# Variants of a minibinder against a MIP18 family-like protein

The binder covers two neighbouring features of a MIP18 family-like domain-containing protein from Carnobacteriaceae: an exposed strand edge leading to a tryptophan, and a helix face where charged residues flank a leucine and a histidine.

Target sequence: MEQGIAYTGQAGQHKEELEEKLMNVMDTEIGLDIVNLGLIYGIDLDDAGLCNVRLTFTGAGCSCSEHILKGVHEQLEPLDFVNELKIKIVWSPAWVLDRITRYGRISLGINPGR

Starting binder, 89 residues: RLSERLVRAAIRLLAELIEDQVRDGRSYELALAIDDEGVEITIRRAALSLEEMVENAIRVLARLVRDQDNPEELLEEARELFEEVARQR

The two are predicted to dock like this:
């Protein structure tokens, strides 16, 4: 996926389950899950089960940041291949609208032609 | 330097983890790393008492607020919140 999640280490083996769980985490002000919104930049999983999630926020979504952080923890912590969770909140590169998936744009009613 | 919005989001996350301990008995040890690119929060399952978890949260937060305009005020506000949540059992 061109602007999708970068999977490194062992994370690619669990790609579908990781995305399924993270799709349960909603940005409630925008009304879209954080996977389709493009907030997750990368997920790394090492051999010891340390899961590193690199994510950002939209400029408009700061009031939801605690909900998103708690949601990521709640969804990933119970997974049997996750022994520890690191969440890295990054401000670079800045989030852009192009990161919203095609499904996300349709769900929000955003027309690619405008 | 961290934005105040990010600091307050971290305070809320820490309070919610303490609330999880009160509600469900799940305990976590928290660590923090800060660099030019962002803030890294590590959450590990640990065998901590509620008091130990509150003190761990305070230590993490003290590092997080160090560069804020009013770090002592933020830390005191957060300590009051963490202790209030811990007393709710």
């Amino acid at each position: 996926m061109e602007q999708g999640i970068a999977y490194t280490g062992q994370a690619g083996q669990h790609k579908e389950e990781l995305e399924e769980k993270l799709m349960n985490v909603m940005d409630t002000e925008i009304g879209l899950d954080i996977v389709n919104l493009g907030l997750i930049y990368g997920i790394d999983l090492d051999d010891a089960g340390l899961c590193n999630v690199r994510l950002t926020f939209t400029g408009a979504g700061c009031s939801c940041s605690e909900h998103i952080l708690k949601g990521v923890h709640e969804q990933l912590e119970p997974l049997d291949f996750v022994n520890e969770l690191k969440i890295k909140i990054v401000w670079s590169p800045a989030w852009v609208l192009d990161r919203i998936t095609r499904y996300g744009r349709i769900s929000l009613g955003i027309n690619p032609g405008r | 330097r961290l934005s105040e919005r990010l600091v307050r989001a971290a305070i809320r996350l820490l309070a919610e983890l303490i609330e999880d301990q009160v509600r469900d008995g799940r305990s976590y040890e928290l660590a923090l790393a800060i660099d030019d690119e962002g803030v890294e929060i590590t959450i590990r399952r640990a065998a901590l008492s509620l008091e130990e978890m509150v003190e761990n949260a305070i230590r993490v937060l003290a590092r997080l607020v160090r560069d804020q305009d009013n770090p002592e005020e933020l830390l005191e506000e957060a300590r009051e919140l963490f202790e209030e949540v811990a007393r709710q059992r």

The binder's second strand pairs with the target's edge from Leu85 to Ile89, while its first helix lies against target Glu66, Leu69 and Lys70. All structures and binding outcomes here are computed, not measured. Each candidate is made from the best design so far, called the reference.

1. A9R/R45Y changes first-helix Ala9, which grazes target Ser65 and Glu66, and second-strand Arg45, which forms a salt bridge with target Glu77. The predicted outcome against the reference is a loss. No reliable pose emerges. Tyrosine cannot keep the salt bridge, but either replacement could be responsible.

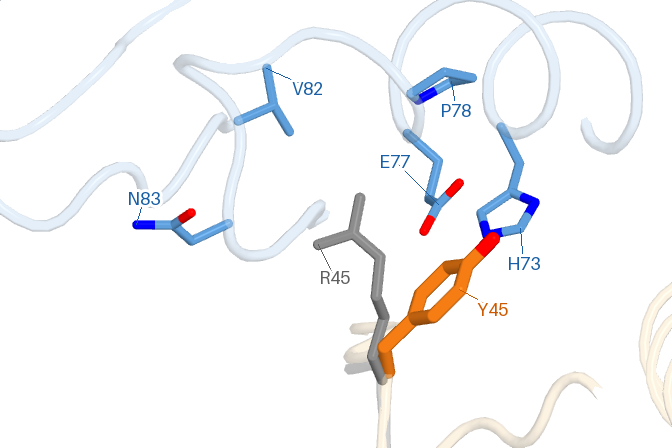
R45Y overlaid on the earlier pose near target His73 and Glu77, with the old side chain gray, the new orange and target residues blue. In every panel, a dashed line is a polar contact in that particular model; only those that persist from model to model count as bonds in the text.

2. Y28H/I43R alters two strand residues resting on target His73; Tyr28 also contacts target Glu77. In predicted binding, the reference has a large advantage. The candidate cannot be placed with confidence, perhaps because this patch needs nonpolar cover.

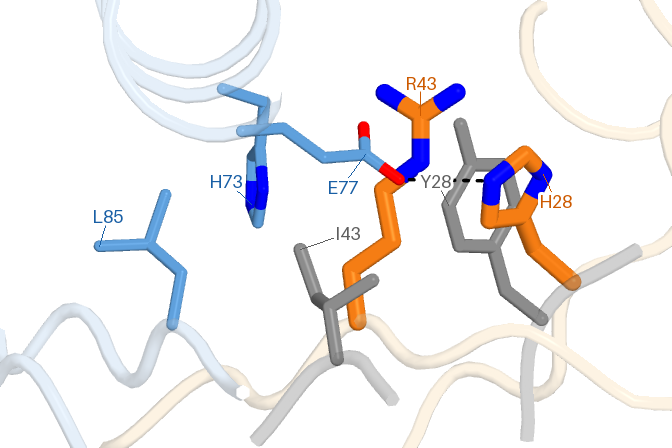
Y28H/I43R beside target His73, Glu77 and Leu85.

3. D36S/E37R changes a loop where Asp36 brushes target Trp91, and Glu37 bonds to that residue's backbone and pairs with target Lys88. The candidate is expected to bind about as tightly, and is set aside. The pose shifts, with Arg37 hydrogen-bonding to target Ser92, and new strand contacts may offset lost helix contacts.

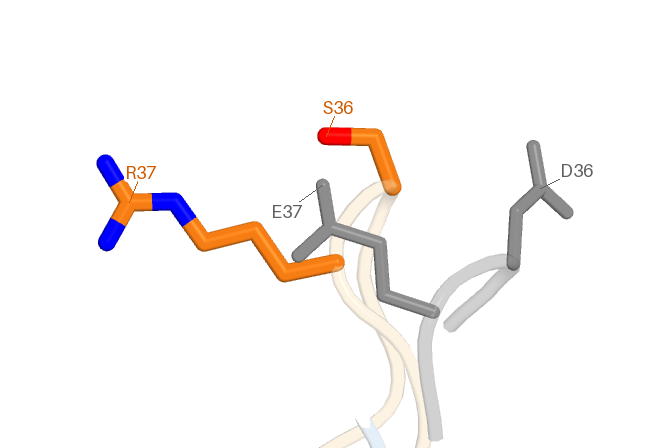
D36S/E37R, with the old binder overlaid on the new pose.

4. R1G removes the N-terminal side chain, which has no lasting target contact. The computed result is a wash, so the reference stands. Glycine makes no stable contact either.

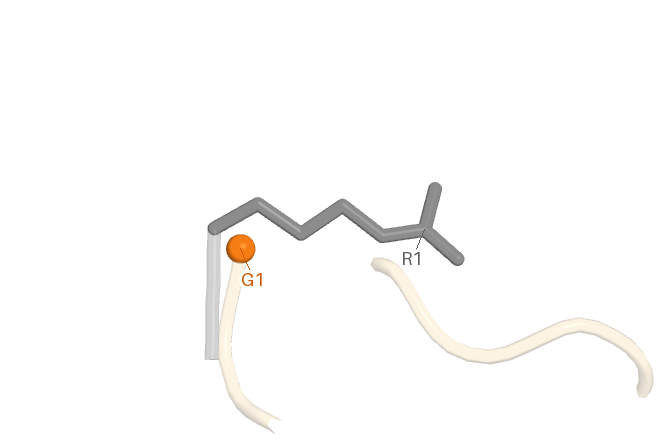
R1G, with no target residue near enough to draw.

5. L13F replaces a first-helix leucine lying against target Leu69 and Lys70. The prediction favors the candidate by a wide margin, and it becomes the reference. Phe13 keeps both partners and also reaches target Glu66 and His73. The broader ring probably fills the space among these helix residues better, covering the leucine and the nonpolar stems of the charged side chains.

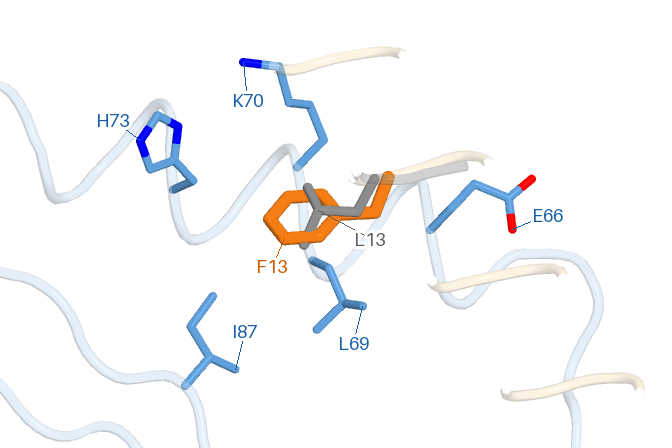
L13F among target Glu66, Leu69, Lys70 and His73.

6. R1G again trims the free N-terminus, now alongside Phe13. Binding is expected to be about as tight, and Arg1 stays. Gly1 likewise finds no steady partner.

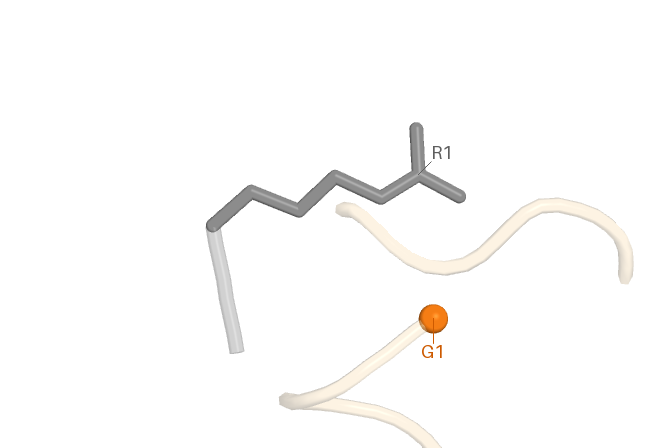
R1G, with the old binder superposed on the new pose.

7. E37L/V39E replaces the loop glutamate paired with target Lys88 and a strand valine that bonds to the target's Ile89 backbone and touches Trp91. The predicted outcome is a heavy loss. No dependable pose results; removing a salt bridge and putting charge in a nonpolar spot could both contribute.

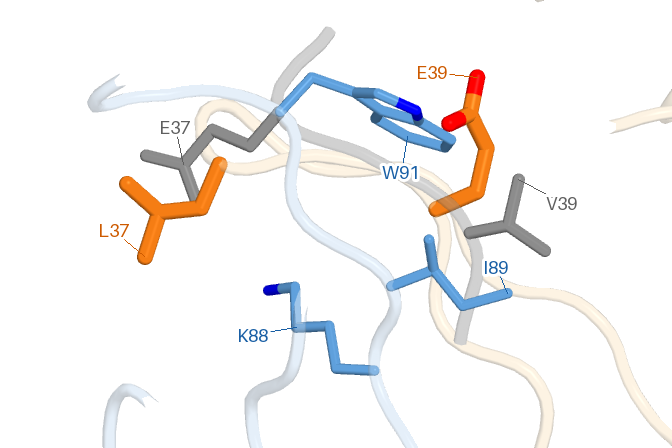
E37L/V39E near target Lys88, Ile89 and Trp91.

8. A9N/L17W enlarges two first-helix residues: Ala9, near target Ser65 and Glu66, and Leu17, against target Lys70 and His73. The modelled advantage goes to the reference. Asn9 only grazes Glu66, and Trp17 keeps just His73. Other contacts go too, including binder Arg12's packing with Glu66, suggesting that the bulk unsettles the helix.

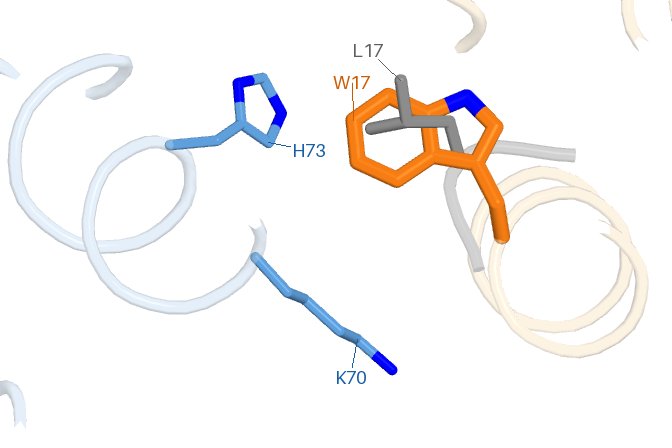
L17W beside target Lys70 and His73.

9. F13L/R44V removes the ring from the target helix and the strand arginine paired with target Glu84. The candidate is expected to bind much less tightly. In a different pose, Leu13 merely skims target Ser65 and Leu69, while Val44 meets target Lys86. Given candidate 5, losing the ring probably accounts for much of this.

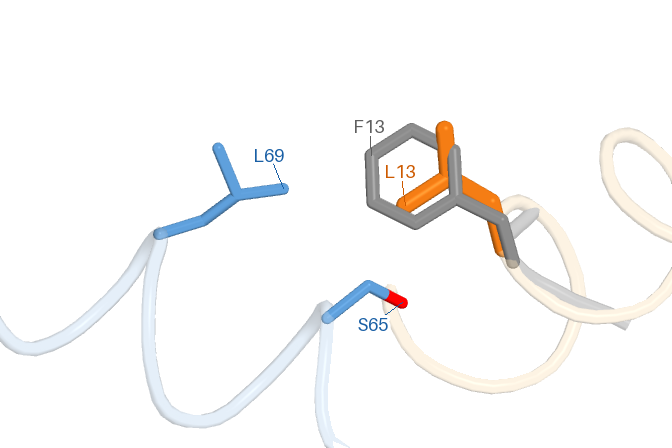
F13L near target Ser65 and Leu69, with the old binder overlaid on the new pose.

10. R45M replaces the arginine that holds target Glu77 by packing, a salt bridge and a hydrogen bond to its backbone. The computed outcome is a loss. Methionine makes only glancing contact with Glu77, so length without charge seems insufficient.

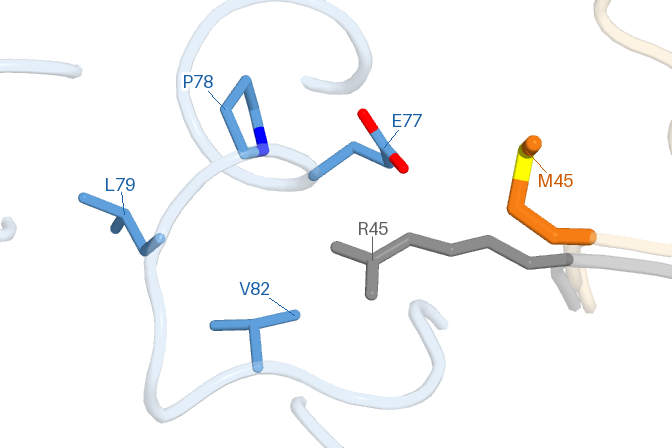
R45M near target Glu77, Pro78 and Val82.

11. R45V swaps the same partner of target Glu77 for a short, branched residue. The reference again has the predicted advantage. Valine suits strands but hardly reaches Glu77, and binder Glu40 loses its salt bridge to target Lys86. All three replacements of Arg45 fit a need for its polar interactions.

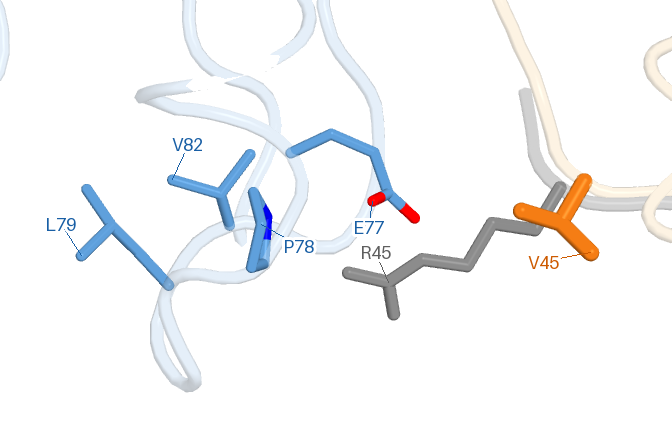
R45V near target Glu77, Pro78 and Val82.

12. F13R puts a charge in place of the ring lying among target Glu66, Leu69, Lys70 and His73. Binding is expected to be far weaker. No convincing pose is found. Although Glu66 is close, arginine would presumably be partly buried and repelled by Lys70.

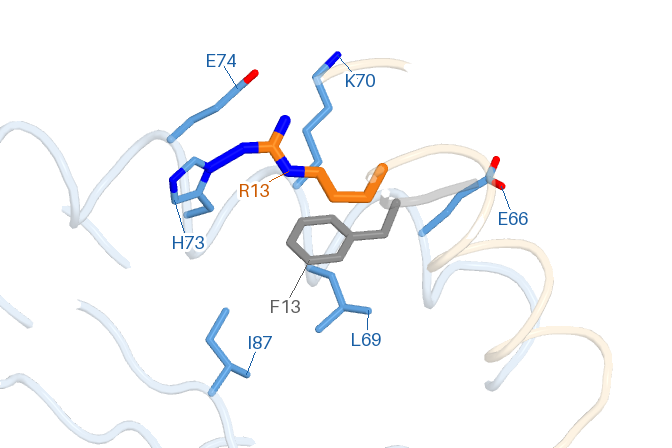
F13R among target Glu66, Leu69, Lys70 and His73.

13. T42S/L61A shortens strand residue Thr42, against target Glu84 and Lys86, and the binder's second-helix Leu61, which has no steady target contact. The predicted outcome is a gain, and both replacements enter the reference. Ser42 keeps Lys86, while binder Val39 shifts its packing from target Trp91 to Ile89. The paired strands may settle better, but neither replacement is tested alone.

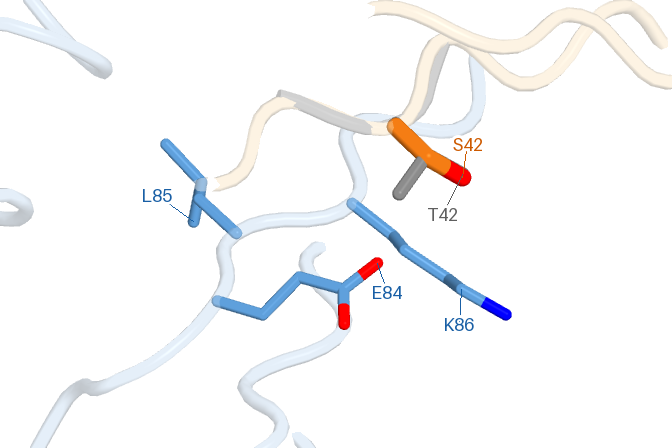
T42S beside target Glu84, Leu85 and Lys86.

14. R12H/I41V changes helix residue Arg12, against target Glu66, and strand residue Ile41, backbone-bonded to target Ile87. The prediction strongly favors the reference. Both contacts survive, so they leave the drop unexplained.

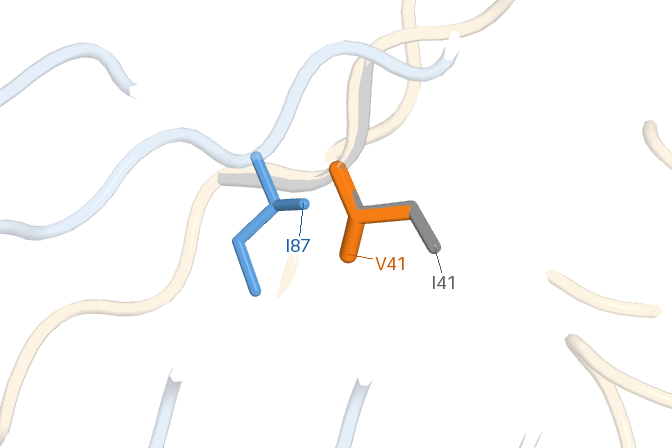
I41V beside target Ile87.

15. V39F/S42T enlarges the strand valine on target Ile89 and restores threonine where serine touches target Lys86. The candidate is expected to bind much less tightly. Phe39 retains Ile89, but binder Leu6 loses it, and Thr42 contacts target Glu84 instead of Lys86. The ring may crowd out Leu6, though the threonine could also matter.

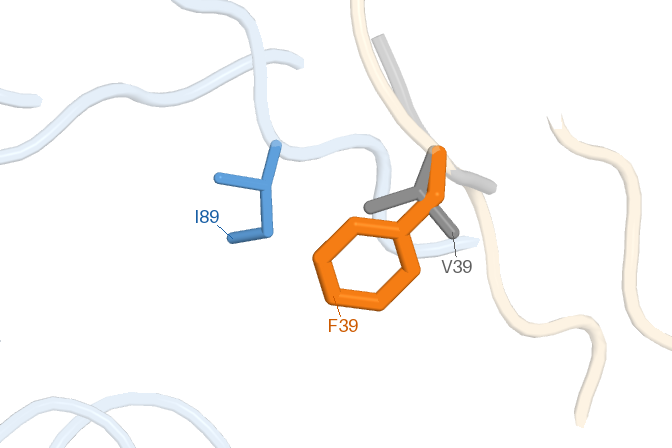
V39F beside target Ile89.

16. Y28E/G38I replaces the first-strand tyrosine on target His73 and Glu77, and a second-strand glycine skimming target Lys88 through Trp91. The modelled outcome is a large loss. Glu28 hydrogen-bonds to His73 but sits near the negative Glu77. Ile38 meets target Val90, while binder Asp35 and Asp36 lose their bonds to Lys88 and Trp91. Repulsion and a disturbed hairpin are both plausible causes.

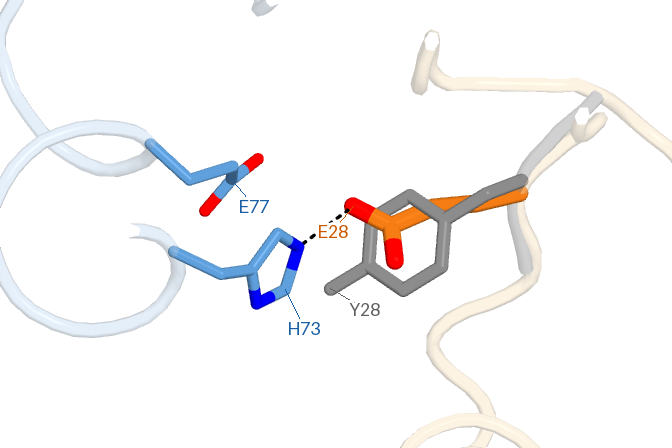
Y28E beside target His73 and Glu77.

17. R26K/R44P changes loop residue Arg26, salt-bridged to target Glu77, and strand residue Arg44, resting on target Glu84. Predicted binding is a tie, so the reference stays. Lys26 scarcely reaches Glu77, while Pro44 still contacts Glu84. Neither arginine appears essential here.

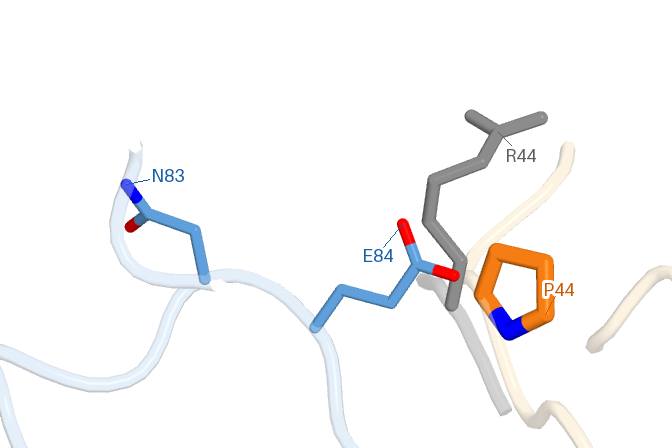
R44P beside target Asn83 and Glu84.

18. R1G/E16S trims the free N-terminal arginine and a first-helix glutamate lying against target Lys70. The candidate is expected to bind more tightly, and both replacements are kept. Ser16 still contacts Lys70, and Gly1 brushes target Trp91. Since R1G alone is neutral in earlier references, E16S is the likelier contributor, although the contacts do not show why.

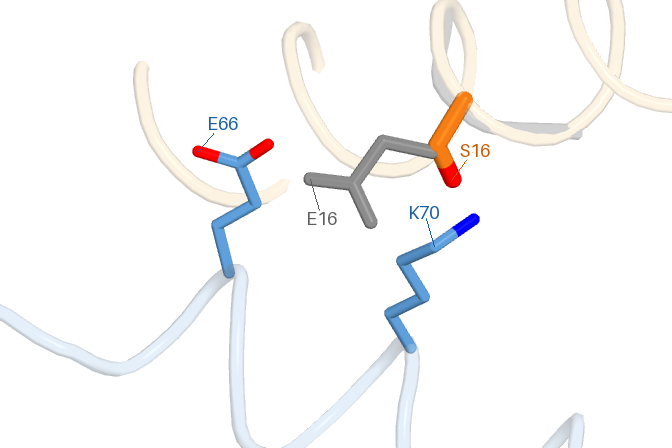
E16S near target Glu66 and Lys70.

The best design overall is candidate 18, which carries R1G/L13F/E16S/T42S/L61A and is predicted to bind far better than the start, with a confidently modelled interface.

Final sequence: GLSERLVRAAIRFLASLIEDQVRDGRSYELALAIDDEGVEISIRRAALSLEEMVENAIRVAARLVRDQDNPEELLEEARELFEEVARQR

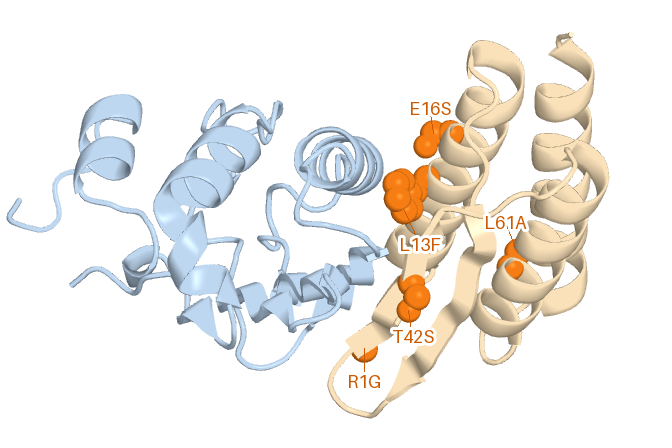
The final complex, with the target pale blue, the binder pale orange and side chains that differ from the start as orange spheres.

Against the target helix, the predictions favor phenylalanine at binder position 13, covering target Leu69, Lys70 and His73, and arginine at 45, pairing with target Glu77. Single replacements support both. With less direct evidence, they favor keeping binder Leu17, Tyr28 and Ile43 as nonpolar cover for His73, and Ala9 and Arg12 beside target Glu66.

Along the target's strand edge, they favor backbone pairing through binder positions 39, 41 and 43, with branched nonpolar side chains. Nearby, binder Leu2 and Leu6 cover target Trp91, and binder Asp35 pairs with target Lys88. Serines at binder positions 16 and 42 accompany predicted gains, while positions 1, 26 and 44 look tolerant.

The predictions disfavor a positive charge at binder position 13 and an uncharged residue at 45. Paired replacements also caution against charge at 28, 39 or 43, and extra bulk at 9, 17, 38 or 39.